User: The target is the core-binding (CB) domain-containing protein from Acetobacter.

Target sequence: MAKAVWKKVVPGIYLRGEMQYQVKIARKGRTVVETFDSLAEAQRFRLKTITEIDGGVYVDPFREKETTLLDLLLRYEEEVTPTKKGARQETSVLRMWREQEWSSLPIASISPSHVIEWRNEKVKAGKAPTTVSNAMNTLSAVFS

Starting minibinder sequence: MTKEEKKEKILFLLQVIAIMRNFVKYAIKNRDKLNFSEEEVKELKKAYKKFVKEQYKEMKKLLQ

Computed backbone of the complex, before any changes:
Amino acid sequence: MAKAVWKKVVPGIYLRGEMQYQVKIARKGRTVVETFDSLAEAQRFRLKTITEIDGGVYVDPFREKETTLLDLLLRYEEEVTPTKKGARQETSVLRMWREQEWSSLPIASISPSHVIEWRNEKVKAGKAPTTVSNAMNTLSAVFS
Amino acid sequence: MTKEEKKEKILFLLQVIAIMRNFVKYAIKNRDKLNFSEEEVKELKKAYKKFVKEQYKEMKKLLQ
């Protein structure tokens, strides 16, 4: 059985025959391989995927659904928050965290930069230091 | 930077360190459920240690 011959046409994209464009990405411990019918689609996928990996938002479609920050926040709100006297205030803070764009990321993809950028935005918006500190304490408790 | 701004930044950095410590502990404890590879765990620990070292260095500068 003859094996397919892949020719590199641009960085990270290989062609076999006339219409099989393979994207290979090996980045930050992830390997992604996909095949497309056109170079344009392959290039769009490659750029999007590299951006997602670098930004920590990439989700491998072949893994089981990974636990996200959102999943943890909802579990904490169901299981822990009702047992505390400050439950309404804590629920409000947890809702704010659930609304962050990065809350839909898998746990493995969360980094200090997400928290730092969030805090910088709140300071720029004029939020009181105690408000920021209380929100961060609630987030820390979700991980305990 | 004012004295108050330095104090607020130090308290902020200590909070981020605490959040990331709890996060790393959670990820290690639940590694099998989360389907983490050994390499992913090693990278997470390494990133955390590097982050902590960098933040302590910055906090020392602020305290002079």

Every structure and binding effect discussed here is computed, and nothing has been measured.

The first trial puts F12I and N22Y into the binder. How does it fare?

Reply: It ranks lower than the starting design, which remains the reference, meaning the best design so far. Both mutations lie in helix 1: position 12 trades an aromatic ring for a branched side chain, and position 22 gains a bulky ring. Neither design is placed reliably on the target, so contacts cannot explain the drop.

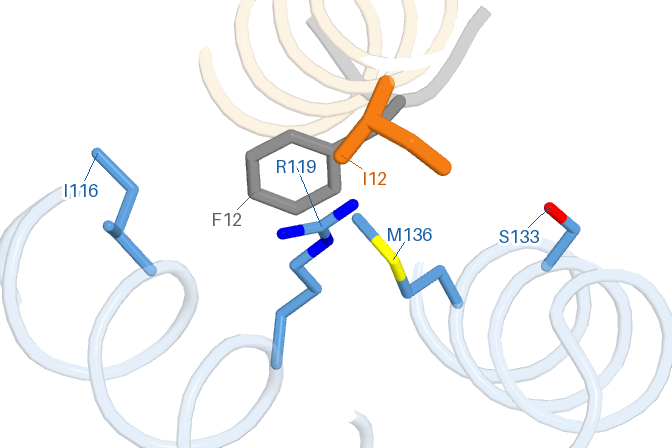
Binder mutation F12I near target I116, R119, S133 and M136, with the old side chain in gray, the new one in orange and target residues in blue. In every panel, a dashed line is a polar contact in that particular model; the description keeps to bonds found in a majority of the models.

User: What about Y26H in helix 1 with F51L in helix 2?

Reply: The pair is predicted to impair binding and is dropped. Each mutation shrinks a large aromatic side chain, but with the pose uncertain before and after, there is no telling which matters.

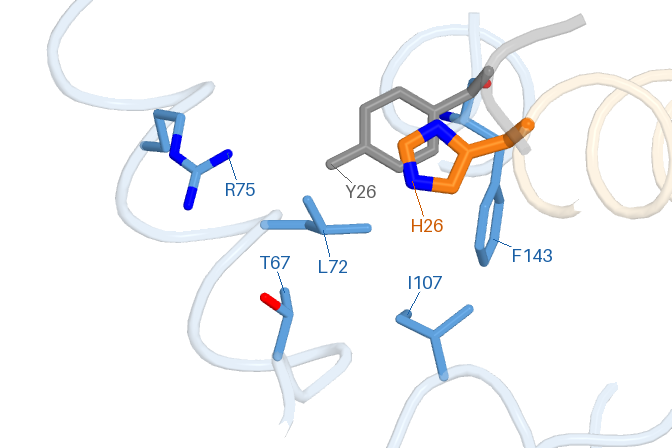
Binder mutation Y26H with target T67, L72, R75, I107 and F143.

User: And N22Q with M59I?

Reply: These are predicted to be neutral, and the reference stays. The amide in helix 1 grows longer and a flexible methionine in helix 2 becomes branched, yet the binder still finds no dependable position.

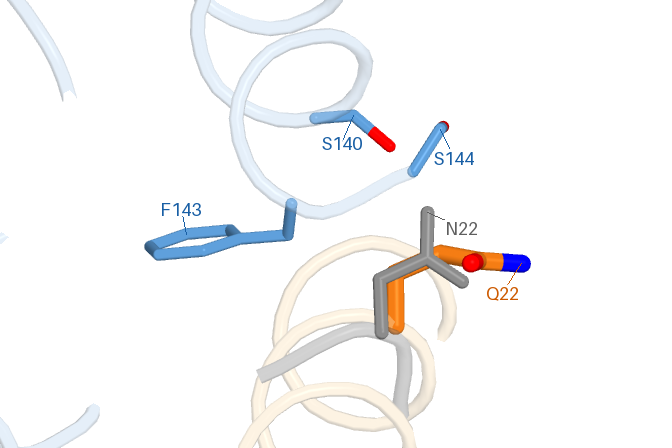
Binder mutation N22Q with target S140, F143 and S144.

User: What happens when F12I is paired with N35R?

Reply: This variant is predicted to bind worse and is set aside. N35R adds a positive charge to the loop between the helices. F12I is common to this trial and the first, but it is never tested alone, and there is no trustworthy interface to inspect.

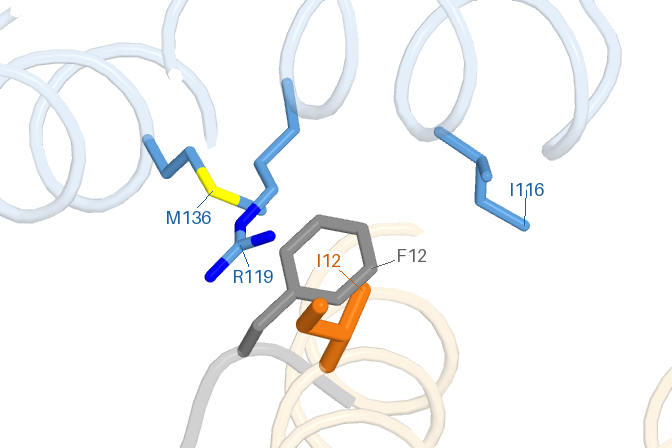
Binder mutation F12I with target I116, R119 and M136.

User: How does F12K do?

Reply: It is predicted to be deleterious, so F12 stays. Here the loss belongs to a single mutation, a hydrophobic ring replaced by a flexible, positively charged chain. The uncertain poses leave the structural cause open.

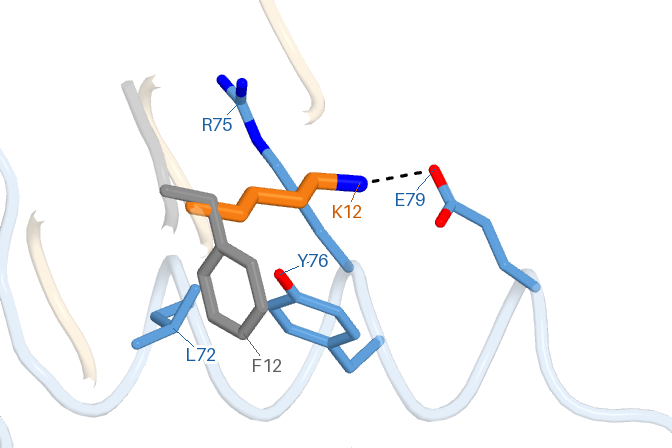
Binder mutation F12K with target L72, R75, Y76 and E79, the old binder laid onto the new pose.

User: And N22D?

Reply: It is predicted to be tolerated, with no real gain, and is not carried forward. Aspartate keeps the shape of asparagine while adding a negative charge, and the binder's placement remains unresolved.

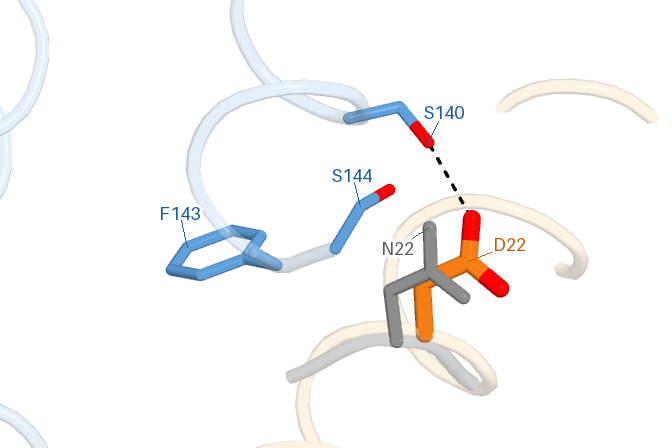
Binder mutation N22D with target S140, F143 and S144.

User: What do A18K, I19V and F23L do together?

Reply: They are predicted to improve binding greatly, and this becomes the reference. The binder now has a well-defined pose. In helix 1, V19 rests against target L139, S140 and F143, L23 nestles among I107, I110 and F143, and K18 just grazes S140.

Positions 19 and 23 both become smaller while staying hydrophobic, which may let the helix settle against this largely nonpolar patch. Since the mutations arrive together, none can take the credit alone.

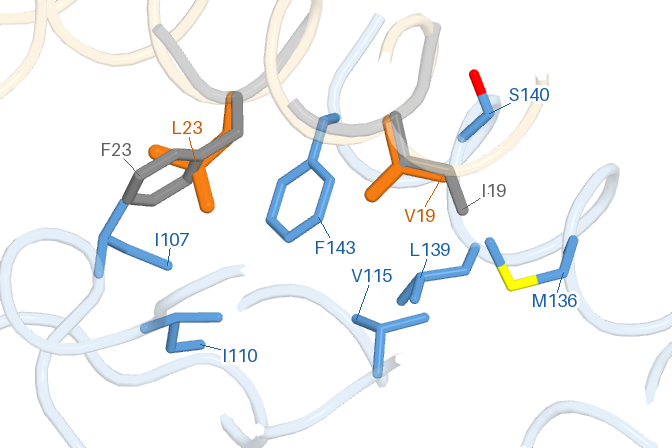
Binder mutations I19V and F23L with target I107, I110, V115, M136, L139, S140 and F143.

User: How about V16A, K18L and L23A, all in helix 1?

Reply: The combination ranks lower and is discarded. V16 lies against target P112, whereas A16 only brushes M136. A23 keeps F143 but no longer reaches I107 or I110. L18 is as marginal at S140 as the lysine, and binder K9 picks up a contact with target R119. The likeliest reading is that the alanines leave hydrophobic surface uncovered.

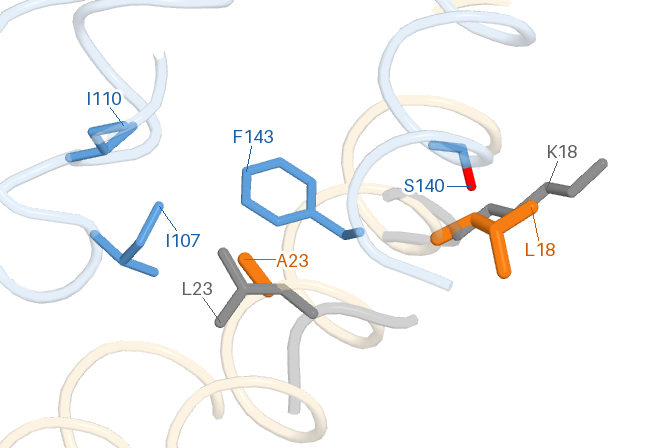
Binder mutations L23A and K18L with target I107, I110, S140 and F143.

User: What is the effect of E40N and F51I in helix 2?

Reply: Together they are predicted to be damaging, so the reference holds. E40 forms a salt bridge with target R63, while the uncharged N40 makes no lasting contact. I51 still meets P112, as the phenylalanine does. Elsewhere, binder L34 gains a backbone hydrogen bond to target T67, and binder N22 loses its bond to the backbone of S140. The lost polar interactions may explain the drop, although the smaller side chain at 51 could contribute.

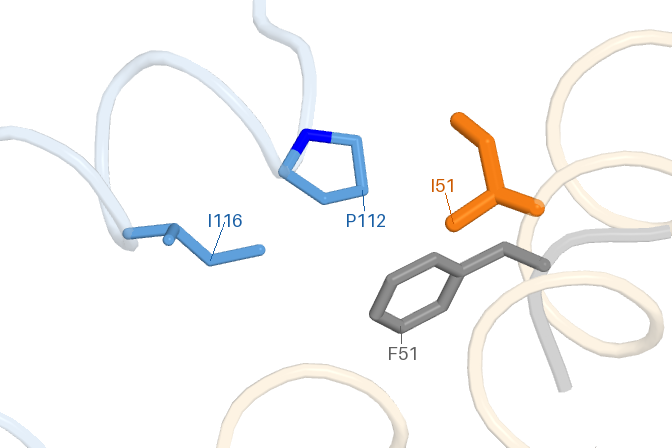
Binder mutation F51I with target P112 and I116.

User: What does Q15I do?

Reply: It is predicted to impair binding severely and is not kept. In the reference, Q15 in helix 1 hydrogen bonds to target S133, including its backbone, and to N137, while lying against S133 and M136. Isoleucine's side chain cannot form those bonds, and the pose becomes unreliable. This reference appears to depend on them to hold the helix in position.

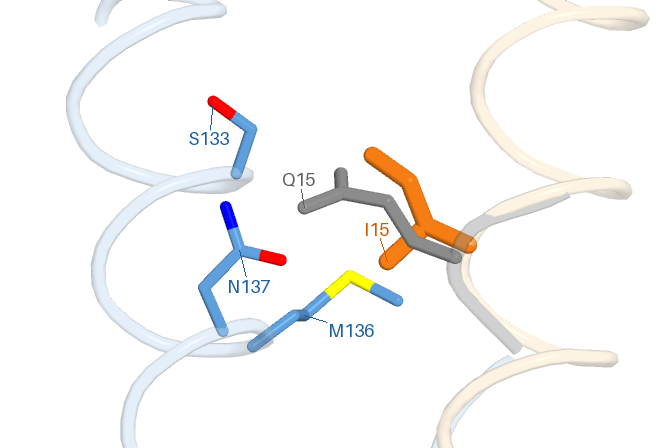
Binder mutation Q15I with target S133, M136 and N137.

User: And V16I?

Reply: The variant ranks far lower, so V16 stays. Isoleucine keeps the contact with target P112 and extends to V115 and I116, but binder F12, a helical turn away, loses V115 and V132. The extra methyl group probably crowds its neighbor out of place. A side chain can touch more of the target while the design as a whole suffers.

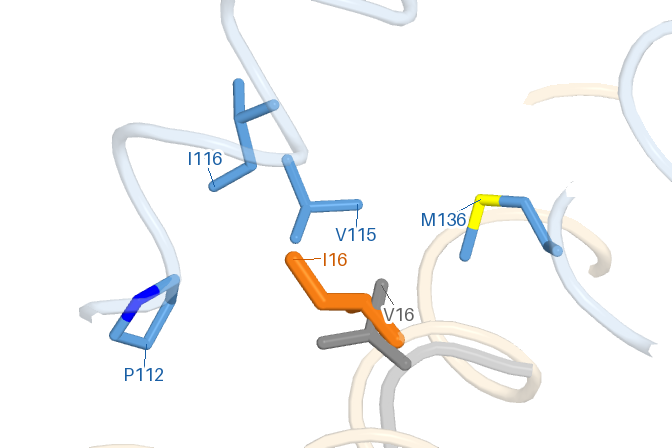
Binder mutation V16I with target P112, V115, I116 and M136.

User: What comes of F12D with A47G?

Reply: This pair is predicted to be beneficial and becomes the reference. F12 lies across target V115, I116, R119, V132 and M136. D12 retains R119 and M136 and forms a salt bridge with R119. Binder V16 shifts from P112 onto V115 and I116, and K9 comes against R119, while N22 gives up a hydrogen bond to S140.

Pairing an acid with the arginine is a plausible source of the gain, and it is consistent with lysine faring poorly at 12. Position 47 in helix 2 has no stable target contact either way, but an indirect effect of the glycine cannot be excluded.

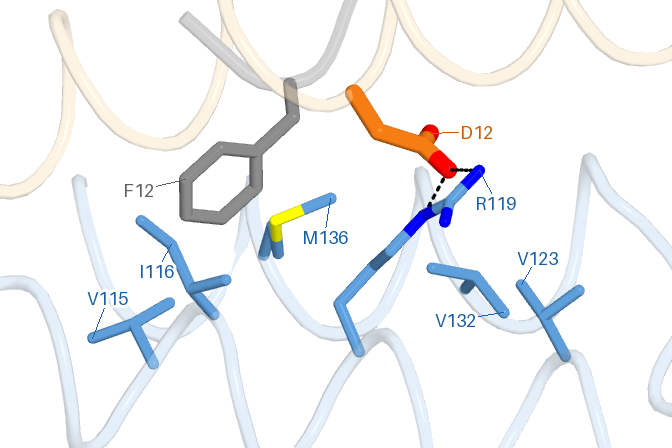
Binder mutation F12D with target V115, I116, R119, V123, V132 and M136.

User: How do E8K, N22Q and D32Q fare in helix 1?

Reply: They are predicted to bind much worse, and none is retained. N22 hydrogen bonds to the backbone of target S140, whereas the longer Q22 only skims S140, F143 and S144. Binder K18 also slips off S140. Position 8 touches P129 with either charge, and position 32 stays clear of the target.

The lost bond may matter now that there is a defined pose, which the earlier, neutral N22Q trial lacks. The binder also becomes more positive, which could be unfavorable near target R119.

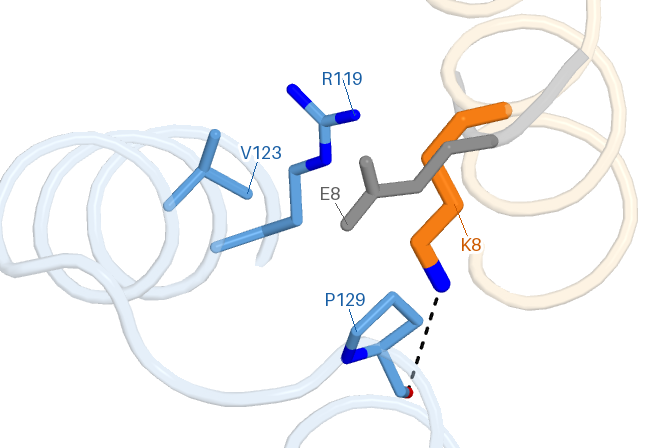
Binder mutation E8K with target R119, V123 and P129.

User: What about D12V with L34Q?

Reply: The pair is predicted to be strongly deleterious, and the reference is unchanged. The binder no longer docks convincingly. Valine cannot reproduce the salt bridge from D12 to target R119. L34, at the end of helix 1, leans on T67 and I107, where a polar glutamine is probably a poorer fit. Either loss could be responsible.

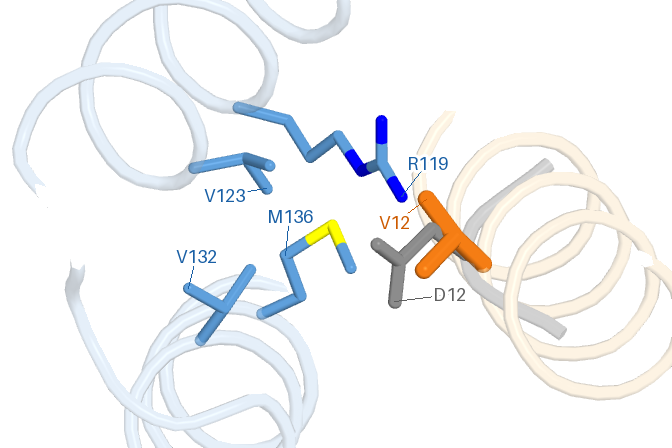
Binder mutation D12V with target R119, V123, V132 and M136.

User: What happens with Q15I and E43G on the current reference?

Reply: The design ranks higher, and both mutations are carried forward. I15 gives up the glutamine's hydrogen bonds but fits against target S133, M136 and N137. Binder K18 now hydrogen bonds to N137 and N22 regains a bond to S140, while V19 loses touch with M136. Position 43 in helix 2 makes no persistent contact before or after.

Q15I is very costly in the earlier background, so context matters. Perhaps the D12 salt bridge now steadies the helix enough for a hydrophobic side chain to serve at 15. The glycines at 43 and 47 also differ from that trial, so this remains an inference.

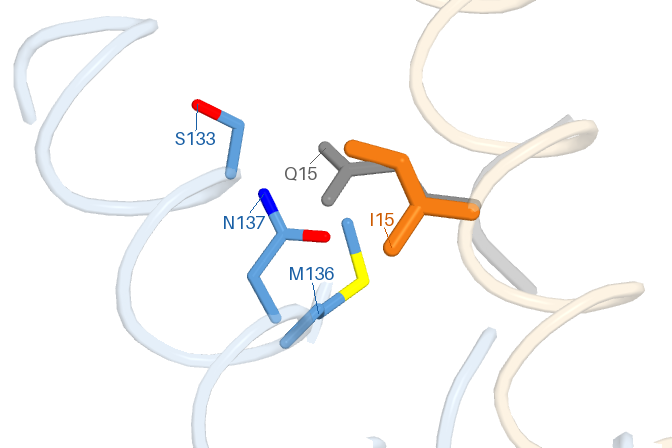
Binder mutation Q15I with target S133, M136 and N137.

User: How does F36L do?

Reply: It is predicted to be advantageous and gives a new reference. F36, in the loop, sits against target A108, which the smaller leucine hardly reaches. Binder Y26 also loses its contact with I107. The gain belongs to this mutation, but the contacts do not explain it.

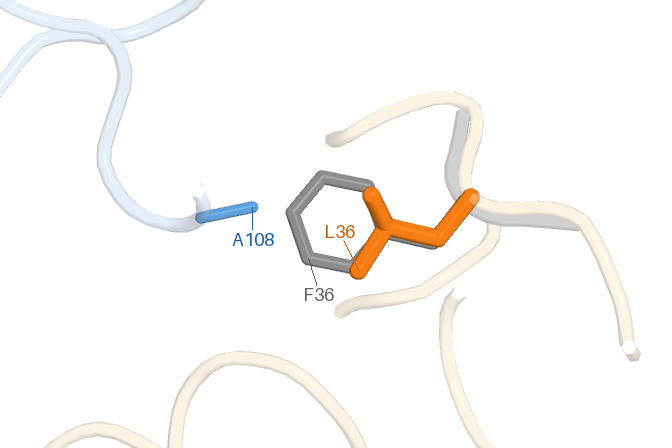
Binder mutation F36L with target A108.

User: And L13N with L23D?

Reply: These are predicted to be highly damaging and are rejected. In the reference, L13 covers target I116, and L23 sits among I107, I110 and F143. With polar side chains at both helix 1 positions, no reliable pose remains. Burying an aspartate among nonpolar residues is likely to be especially costly, though its effect is not isolated.

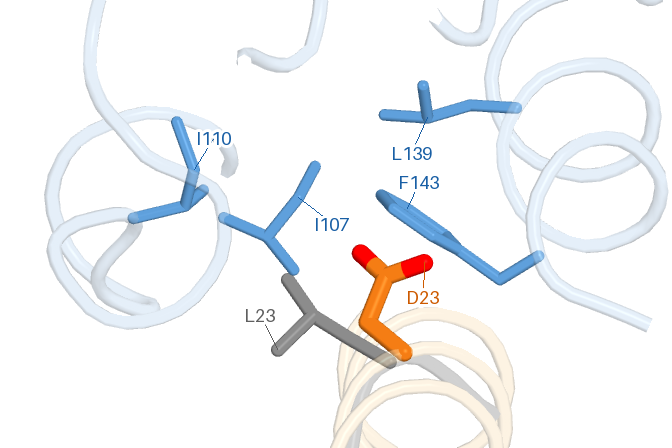
Binder mutation L23D with target I107, I110, L139 and F143, the variant laid onto the earlier design's pose.

User: What do L13Y and M20V do in helix 1?

Reply: The variant ranks far lower, leaving the reference in place. Y13 fails to hold the leucine's contact with target I116, and the shorter V20 keeps P112 but loses the methionine's contact with S111. Binder V16 and V19 gain M136, and V19 also reaches V115. Meanwhile K9 loses R119, D12 loses M136 and I15 loses N137. This suggests that the helix shifts into a poorer fit.

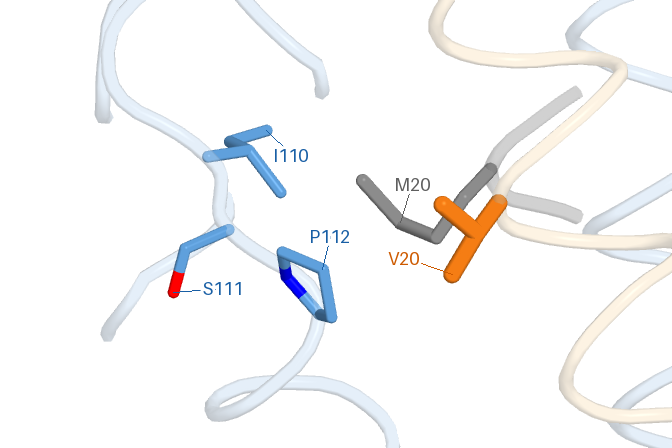
Binder mutation M20V with target I110, S111 and P112.

User: Which design is best overall?

Reply: It is the reference established by F36L, which ranks far higher than the start and has a confidently predicted interface. It carries F12D, Q15I, A18K, I19V, F23L, F36L, E43G and A47G.

Final sequence: MTKEEKKEKILDLLIVIKVMRNLVKYAIKNRDKLNLSEEEVKGLKKGYKKFVKEQYKEMKKLLQ

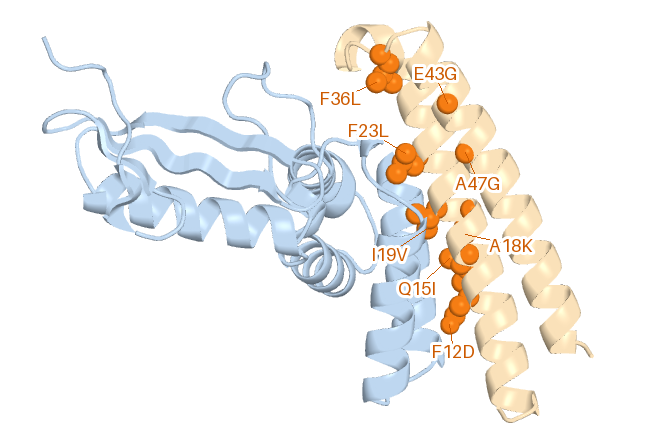
The whole final complex, with the target in pale blue, the binder in pale orange and side chains that differ from the start as orange spheres.

User: So what does this target want from a binder?

Reply: The predictions favor a helix with a stripe of modestly sized hydrophobic side chains. Binder L13 and V16 cover target I116, with V16 also on V115, and M20 meets S111 and P112. V19 and L23 fill the patch formed by I107, I110, L139 and F143. Around them, binder Y26 rests on target L72 and F143, L34 on T67, L44 on A108, and F51 on P112 and I116.

Along the edge, they favor an acid at binder position 12 facing target R119, a lysine at 18 bonding to N137 and a short amide at 22 bonding to S140. Isoleucine at 15 is favored only in the later background, with D12 and the helix 2 glycines present. Leucine is preferred to phenylalanine at 36.

They disfavor extra bulk at 16, where isoleucine is tested alone beside F12, and lysine at 12. On the weaker evidence of combined mutations, they also argue against alanine at 16 or 23, polar side chains at 13, 23 or 34, tyrosine at 13, valine at 12 or 20, and a longer side chain at 22 once the pose is established.